# Side-chain swaps in a minibinder against a Bacillales SprT-like domain-containing protein

The target is an SprT-like domain-containing protein from Bacillales.

Target sequence: MTNGNLTLDELYAAANEMCRKHWGVDYTGTIRLTNAKWKVRDAAFVATVDSDRLREIRMSRVVNAKLTRDEVLANLLHELVHWRLCTLGLPFDDGSPEFVRECLRVGAPFSGTRKAQIAAKLYGGVAK

Starting binder sequence: MSRKVVTGSFVRDGETATFRLTEMDEDPPIYAMEVKLASGTTIYGVVEENEDDELVADSKDPDLPLSQAEAEIIVAAVRAQ

Modelled complex:
């Protein structure tokens, strides 16, 4: 049985592959796996605003175990868009046009995520 | 547009440390944490709910931990909002 509970090493490998594919760079932030029992959140990106001292994608083993591998990878790509825009000094919040346009460009799917449902309401269409 | 910011302070070894929490998301809340010690050192970390839905403040750096009492002061500042 394959589930979405990828190891940290697998997540870093996937992040670097996606960053190289879409932006020609390596992922330079961190990834942390927690045991949080998020009811509505599938992943998060945490960043300090005035410095680059914190650029971290957070995922949950508990949440990921309920998802497929492909769903976890889609969530990872979604958070990598946050990271990419943040690192470039661009607006990177879920509601920003820059974020939505980049997600559409790279094919960051909103399938099954609560963030995708919120984005679909905001833009009057189905999130990809 | 503007992110929610929570600030506060605590005493460590007789000197004041200050903290700033910047909200990254609000359901459930997650904050980027910066704690400036009197030494000039900054502790970076996160304030978020743990697996028991309790808000906790954790340092990213295992060599720069917060004490339980310090973490509780930071969490209390969030709850006082």
């Amino acid at each position: 049985m394959t589930n979405g509970n990828l190891t940290l090493d697998e997540l870093y490998a996937a992040a670097n592959e996606m960053c190289r594919k879409h932006w020609g760079v390596d992922y330079t932030g961190t990834i942390r796996l927690t045991n949080a029992k998020w009811k509505v959140r599938d992943a998060a990106f945490v960043a300090t605003v005035d410095s680059d001292r914190l650029r971290e994608i957070r995922m949950s083993r508990v949440v990921n175990a309920k998802l497929t591998r492909d769903e976890v990878l889609a969530n990872l790509l979604h958070e990598l868009v946050h990271w990419r825009l943040c690192t470039l000094g661009l607006p990177f919040d879920d509601g920003s046009p820059e974020f939505v346009r980049e997600c559409l460009r790279v094919g960051a799917p909103f399938s099954g995520t609560r963030k995708a449902q919120i984005a679909a309401k905001l833009y009057g269409g189905v999130a990809k | 547009m503007s992110r929610k910011v929570v600030t506060g302070s605590f005493v460590r070894d007789g000197e004041t440390a200050t903290f700033r929490l910047t909200e990254m998301d609000e359901d459930p809340p997650i904050y980027a944490m910066e704690v400036k010690l009197a030494s000039g050192t900054t502790i970076y970390g996160v304030v978020e709910e743990n697996e028991d839905d309790e808000l906790v403040a954790d340092s990213k750096d295992p060599d720069l931990p917060l004490s339980q009492a310090e973490a509780e002061i930071i969490v209390a500042a969030v709850r006082a909002q």

All structures and outcomes here are computed predictions, not laboratory measurements.

## Design 1: M24N

With M24N, the predicted interaction with the target suffers. M24, on the binder's second strand, lies against target V46 and A47. Asparagine replaces that packing with a hydrogen bond to the backbone of target F45. Although binder T22, I30 and A32 gain contacts, the shorter, polar side chain appears a poor substitute on this nonpolar patch. The starting design remains the incumbent, the best so far.

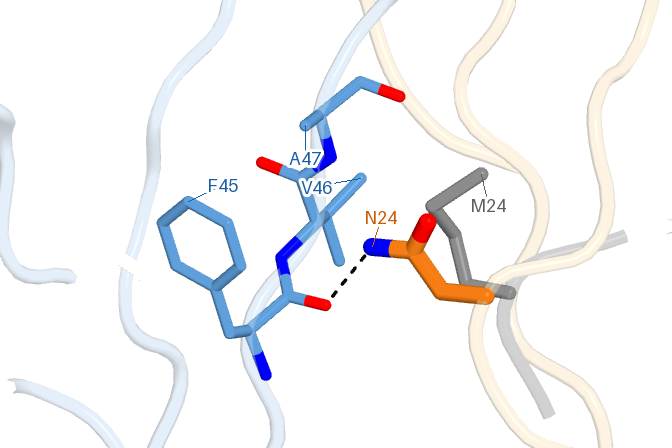
M24N beside target F45, V46 and A47, with the old side chain in gray, the new one in orange and target residues in blue. Here and below, any dashes link polar atoms that lie close in one sampled model; a bond that most other predictions lack is treated as absent in the text.

## Design 2: D53E

For the D53E variant, the modelled interface improves. Neither acid at this position on the binder's fifth strand makes lasting contact with the target. Elsewhere, binder P28 now meets target W38, and binder I30 moves from target V46 to R41. The benefit may be indirect, since the swapped residue's own contacts do not explain it. D53E is carried forward.

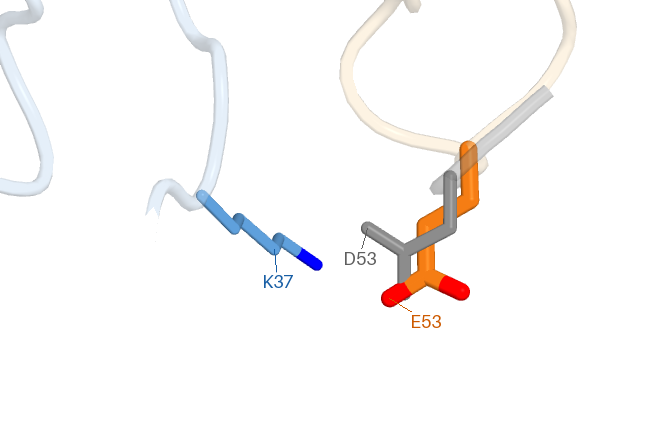
D53E, shown with target K37.

## Design 3: D25Q

Versus the incumbent, D25Q is predicted to bind far worse. D25, on the binder's second strand, rests against target R41 and forms a salt bridge with it. Glutamine is longer and neutral, and the variant has no reliably placed complex. Loss of the charge pair is a plausible contributor, though the new contacts cannot be assessed. D25 stays.

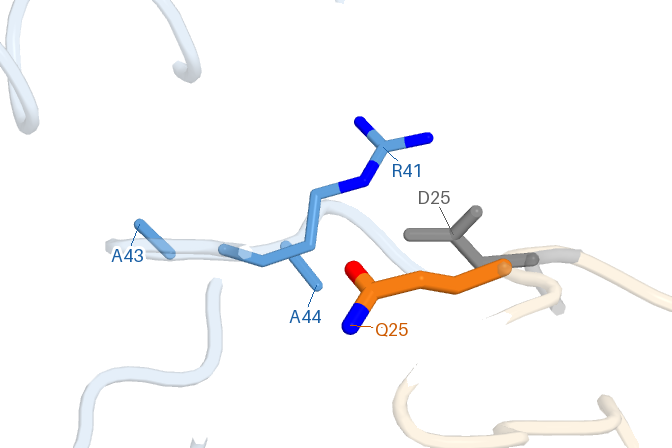
D25Q near target R41, A43 and A44.

## Design 4: D27P

The sequence containing D27P is expected to bind more loosely than the incumbent. Binder loop residue D27 only grazes target R41, whereas proline makes a backbone hydrogen bond to it.

The neighbors shift, however. Binder D25 loses its packing and salt bridge with R41, which pairs with binder E26 instead, and these acids come close to target D93 and D94, respectively. Binder M24 also leaves target A47. Proline's constrained backbone may reshape the loop at a net cost, and the swap is dropped.

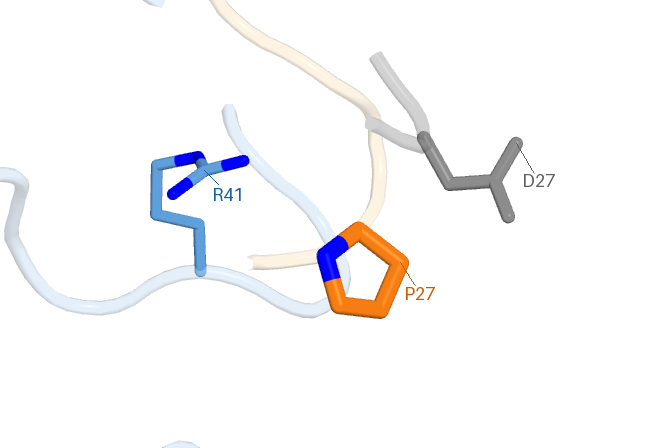
D27P next to target R41.

## Design 5: P28V

Of the incumbent and the P28V variant, the better predicted binder is the incumbent. Binder loop residue P28 sits against target W38 and R41, with a backbone hydrogen bond to the latter. Valine merely brushes W38, V40 and R41 and lacks that bond. Binder I30 returns from target R41 to V46, and binder E26 reaches target K115. The proline ring probably holds the loop in a shape that fits here, and P28 is retained.

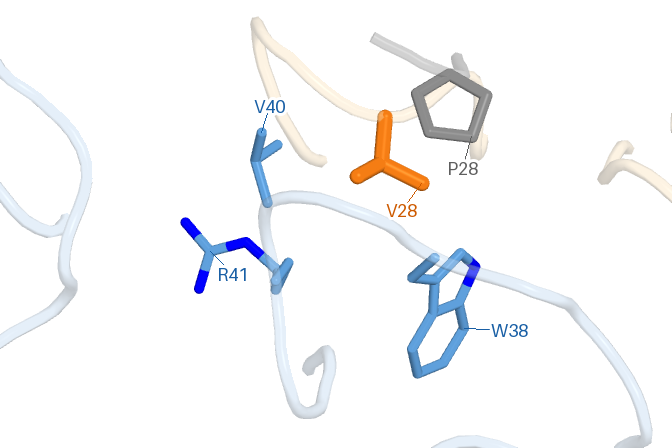
P28V with target W38, V40 and R41.

## Design 6: E26F

All told, the E26F variant binds more weakly than the incumbent in the prediction. Both residues at this binder loop position make a backbone hydrogen bond to target R41, so the contacts leave the decline unexplained. Removing an acid near an arginine, or exposing an aromatic ring, could be responsible. E26 stays.

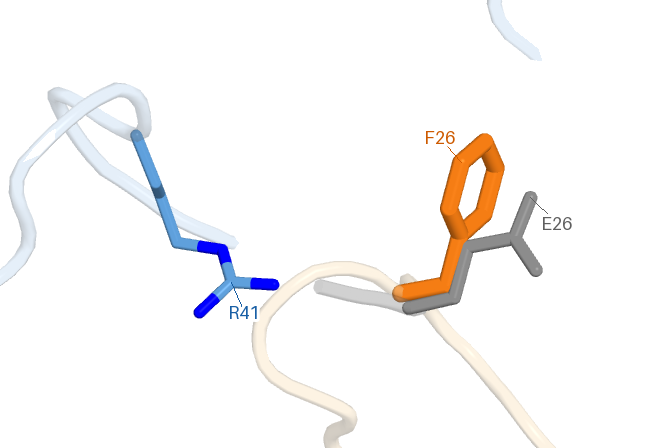
E26F alongside target R41.

## Design 7: D25T and E51M

With D25T and E51M together, the computed interaction weakens relative to the incumbent. Threonine still lies against target R41 but cannot form aspartate's salt bridge. In a binder loop, methionine touches target N35 just as glutamate does.

Binder P28 loses its hydrogen bond to target R41, binder I30 moves from R41 to target W38, and binder D27 meets target V40. A looser hold on R41 would fit the result with D25Q, but the two swaps are not tested separately. Neither is kept.

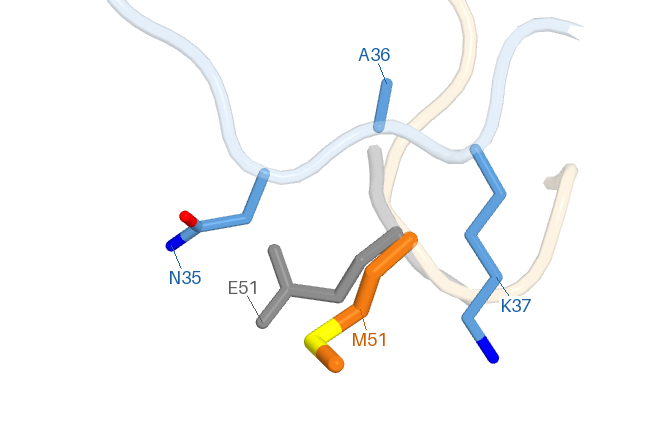
E51M near target N35, A36 and K37.

## Design 8: Y31H and Y44P

For the variant with Y31H and Y44P, the interface is predicted to bind far better than the incumbent's. Y31, on the binder's third strand, makes only glancing contact with target V46, and histidine has no persistent partner. Y44, on the fourth strand, lies against target T48 and R53, while proline keeps only R53.

Binder T42 gains hydrogen bonds to target R53, including one through its backbone, and binder E34 now packs against target D50. Removing tyrosine bulk may let the binder's sheet settle closer to this target loop, although neither swap can be credited alone. Both are carried forward.

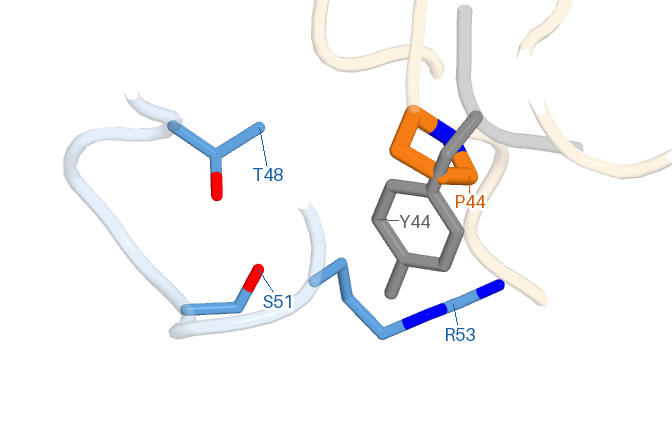
Y44P with target T48, S51 and R53.

## Design 9: R20P and E34M

Versus the incumbent, the combination of R20P and E34M has much weaker predicted binding. R20, on the binder's second strand, forms a salt bridge with target D50, and proline loses touch with the target. E34, on the third strand, lies along target T48, V49 and D50 and hydrogen-bonds to the backbone of the last two, despite sharing D50's charge.

Methionine contacts target T48 and R53 but makes none of those bonds, and binder I30 gains target V46. The lost polar contacts, or a strand distorted by proline, could account for the decline. Both swaps are discarded.

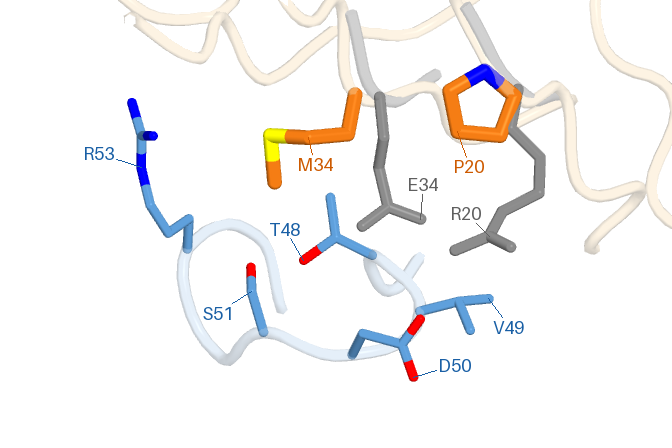
E34M and R20P, shown with target T48, V49, D50, S51 and R53.

## Design 10: E48K

The sequence containing E48K is expected to bind far more loosely than the incumbent. E48, on the binder's fourth strand, forms a salt bridge with R58 on a target strand. Lysine reverses the charge and would plausibly repel that arginine, but the prediction settles on no dependable arrangement of the two chains. E48 stays.

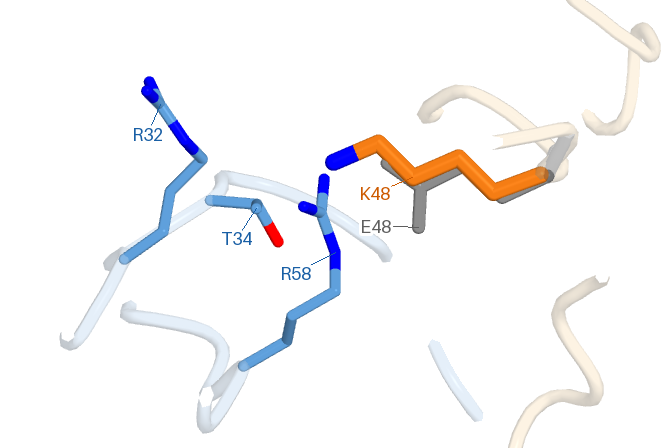
The E48K variant laid onto the incumbent's pose, near target R32, T34 and R58.

## Design 11: M24I

Of the incumbent and the M24I variant, the incumbent is by far the better predicted binder. Isoleucine preserves methionine's contact with target V46 but loses A47, and binder E26 loses its backbone hydrogen bond to target R41. Together with M24N, this suggests that nonpolar character alone is insufficient and that methionine's unbranched reach matters. M24 is retained.

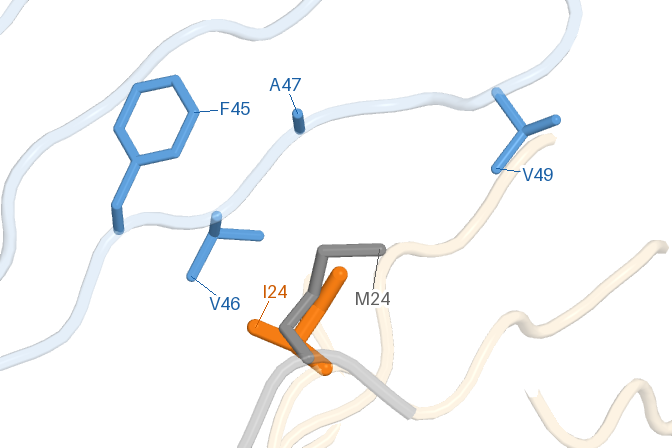
M24I beside target F45, V46, A47 and V49.

## Design 12: E48I

All told, the E48I variant is modelled to bind more weakly than the incumbent. Isoleucine rests against target R58 but offers no charge to replace glutamate's salt bridge. Binder I30 and V46 both gain contact with target V46, while binder R3 loses its salt bridge with target D93. The added nonpolar contact apparently does not make up for the lost charge pairs, and the swap is dropped.

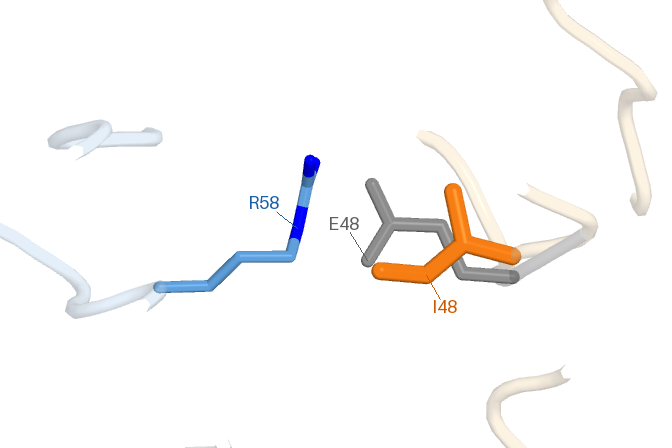
E48I next to target R58.

## Design 13: E48W

With E48W, the predicted interaction falls far below the incumbent's. The salt bridge to target R58 is no longer possible, and the binder cannot be placed with confidence. Tryptophan can stack against arginine, but its bulk may be hard to accommodate here. The missing negative charge is what it shares with lysine and isoleucine. E48 stays.

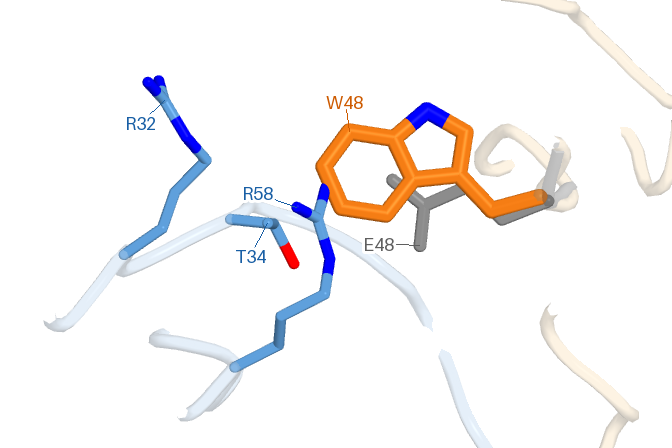
The E48W variant superposed on the incumbent's pose, with target R32, T34 and R58.

## Design 14: T22I and E48A

For the variant with T22I and E48A, the computed interface is far worse than the incumbent's. T22, on the binder's second strand, lies against target V49, and E48 pairs with target R58. No trustworthy complex emerges to show what the replacements do. Alanine's lack of charge fits the other declines at binder position 48, but the effect of T22I remains unresolved. Neither swap is kept.

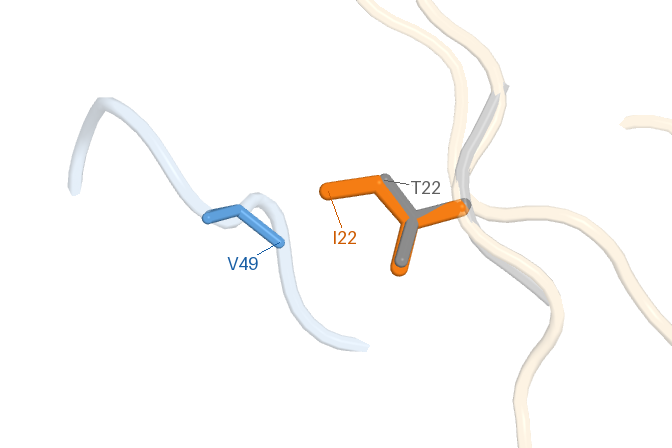
T22I near target V49, with the variant laid onto the incumbent's pose.

## Design 15: D25Y

Versus the incumbent, D25Y is predicted to bind worse. Aspartate forms its salt bridge with target R41, though it also sits near the like-charged target D94. Tyrosine packs against target R41 and A44 and hydrogen-bonds to the backbone of target F45.

In exchange, the salt bridge disappears, binder E26 and P28 lose their backbone hydrogen bonds to R41, and binder I30 separates from it. As with glutamine and threonine, the inference is that this site favors an acid. D25 is retained.

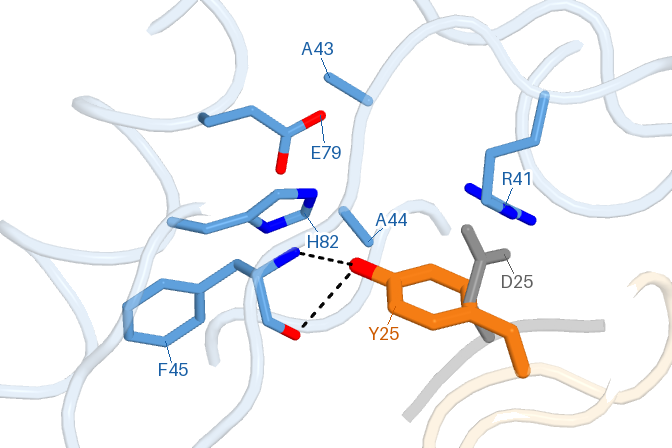
D25Y among target R41, A43, A44, F45, E79 and H82.

## Design 16: K60S

The sequence containing K60S is expected to bind more tightly than the incumbent. Binder loop residue K60 lies against target L54 and forms a salt bridge with target E56, but it also brings positive charge close to target R32 and R58. Serine only skims L54. Relief of that repulsion plausibly outweighs the lost salt bridge and packing. K60S is carried forward.

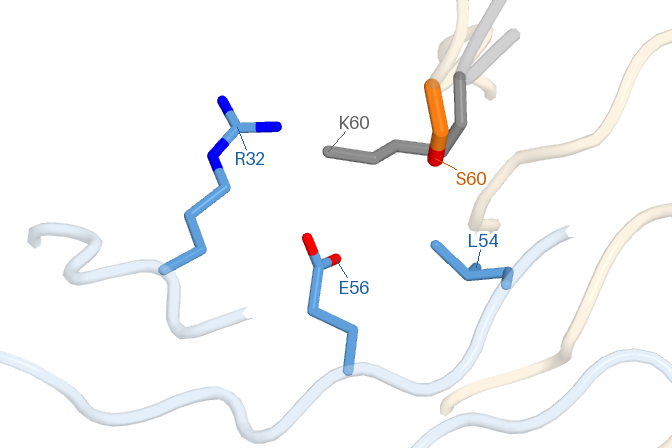
K60S with target R32, L54 and E56.

## Design 17: R3L

Of the incumbent and the R3L variant, the prediction favors the incumbent. R3, in a loop near the binder's N terminus, forms a salt bridge with target D93. Leucine is shorter and uncharged and finds no steady partner, so the lost charge pair is the likely cause. R3 stays.

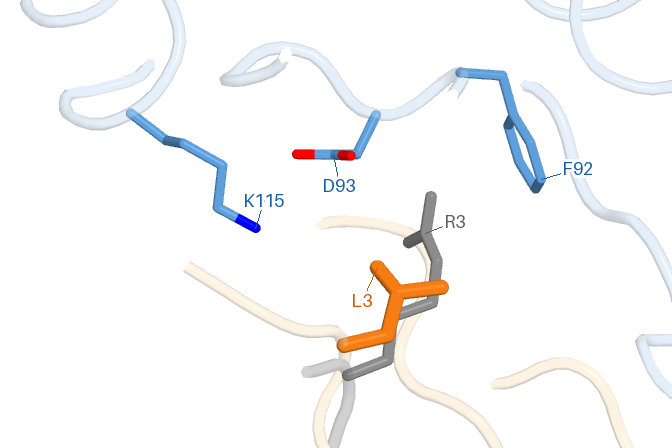
R3L near target F92, D93 and K115.

## The resulting binder

The best overall is design 16, which carries Y31H, Y44P, D53E and K60S. It is predicted to bind far better than the starting design, and its interface is modelled with confidence.

Final binder sequence: MSRKVVTGSFVRDGETATFRLTEMDEDPPIHAMEVKLASGTTIPGVVEENEDEELVADSSDPDLPLSQAEAEIIVAAVRAQ

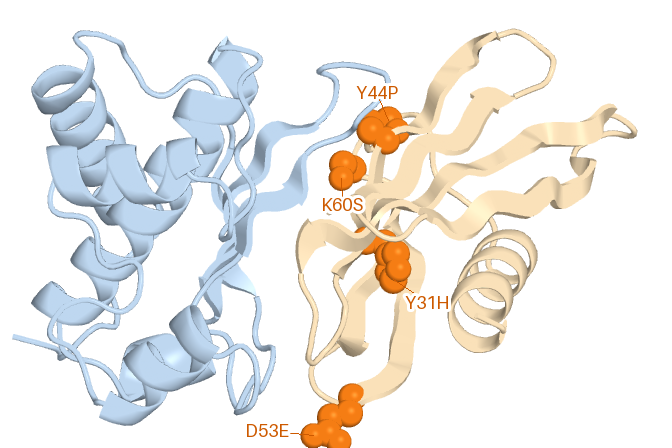
The whole final complex, with the target in pale blue, the binder in pale orange and side chains that differ from the start as orange spheres.

## What the target wants from a binder

The predictions favor acids opposite two target arginines: binder D25 at R41 and binder E48 at R58. Every variant that replaces either fares worse, even when the new side chain makes contacts of its own. Binder R3 supplies the complementary charge for target D93. A positive charge near target R32 and R58 is best avoided, and a small, neutral serine is preferred to lysine at binder position 60 despite the loss of a salt bridge.

Shape also appears to matter. The models prefer a long, flexible methionine at binder position 24, across target V46 and A47, over a short polar or branched residue. They also favor leaving the binder's E26, D27 and P28 loop intact, with its backbone hydrogen bonds to target R41 and its proline against target W38.

Along the target loop from T48 to R53, the favored arrangement has hydrogen bonds from binder E34 and T42, packing from binder T22 and P44, and a salt bridge from binder D61 to R53. Here the evidence rests on paired swaps and modelled contacts. It supports replacing the binder's Y31 and Y44 together with histidine and proline, and argues against combining R20P with E34M.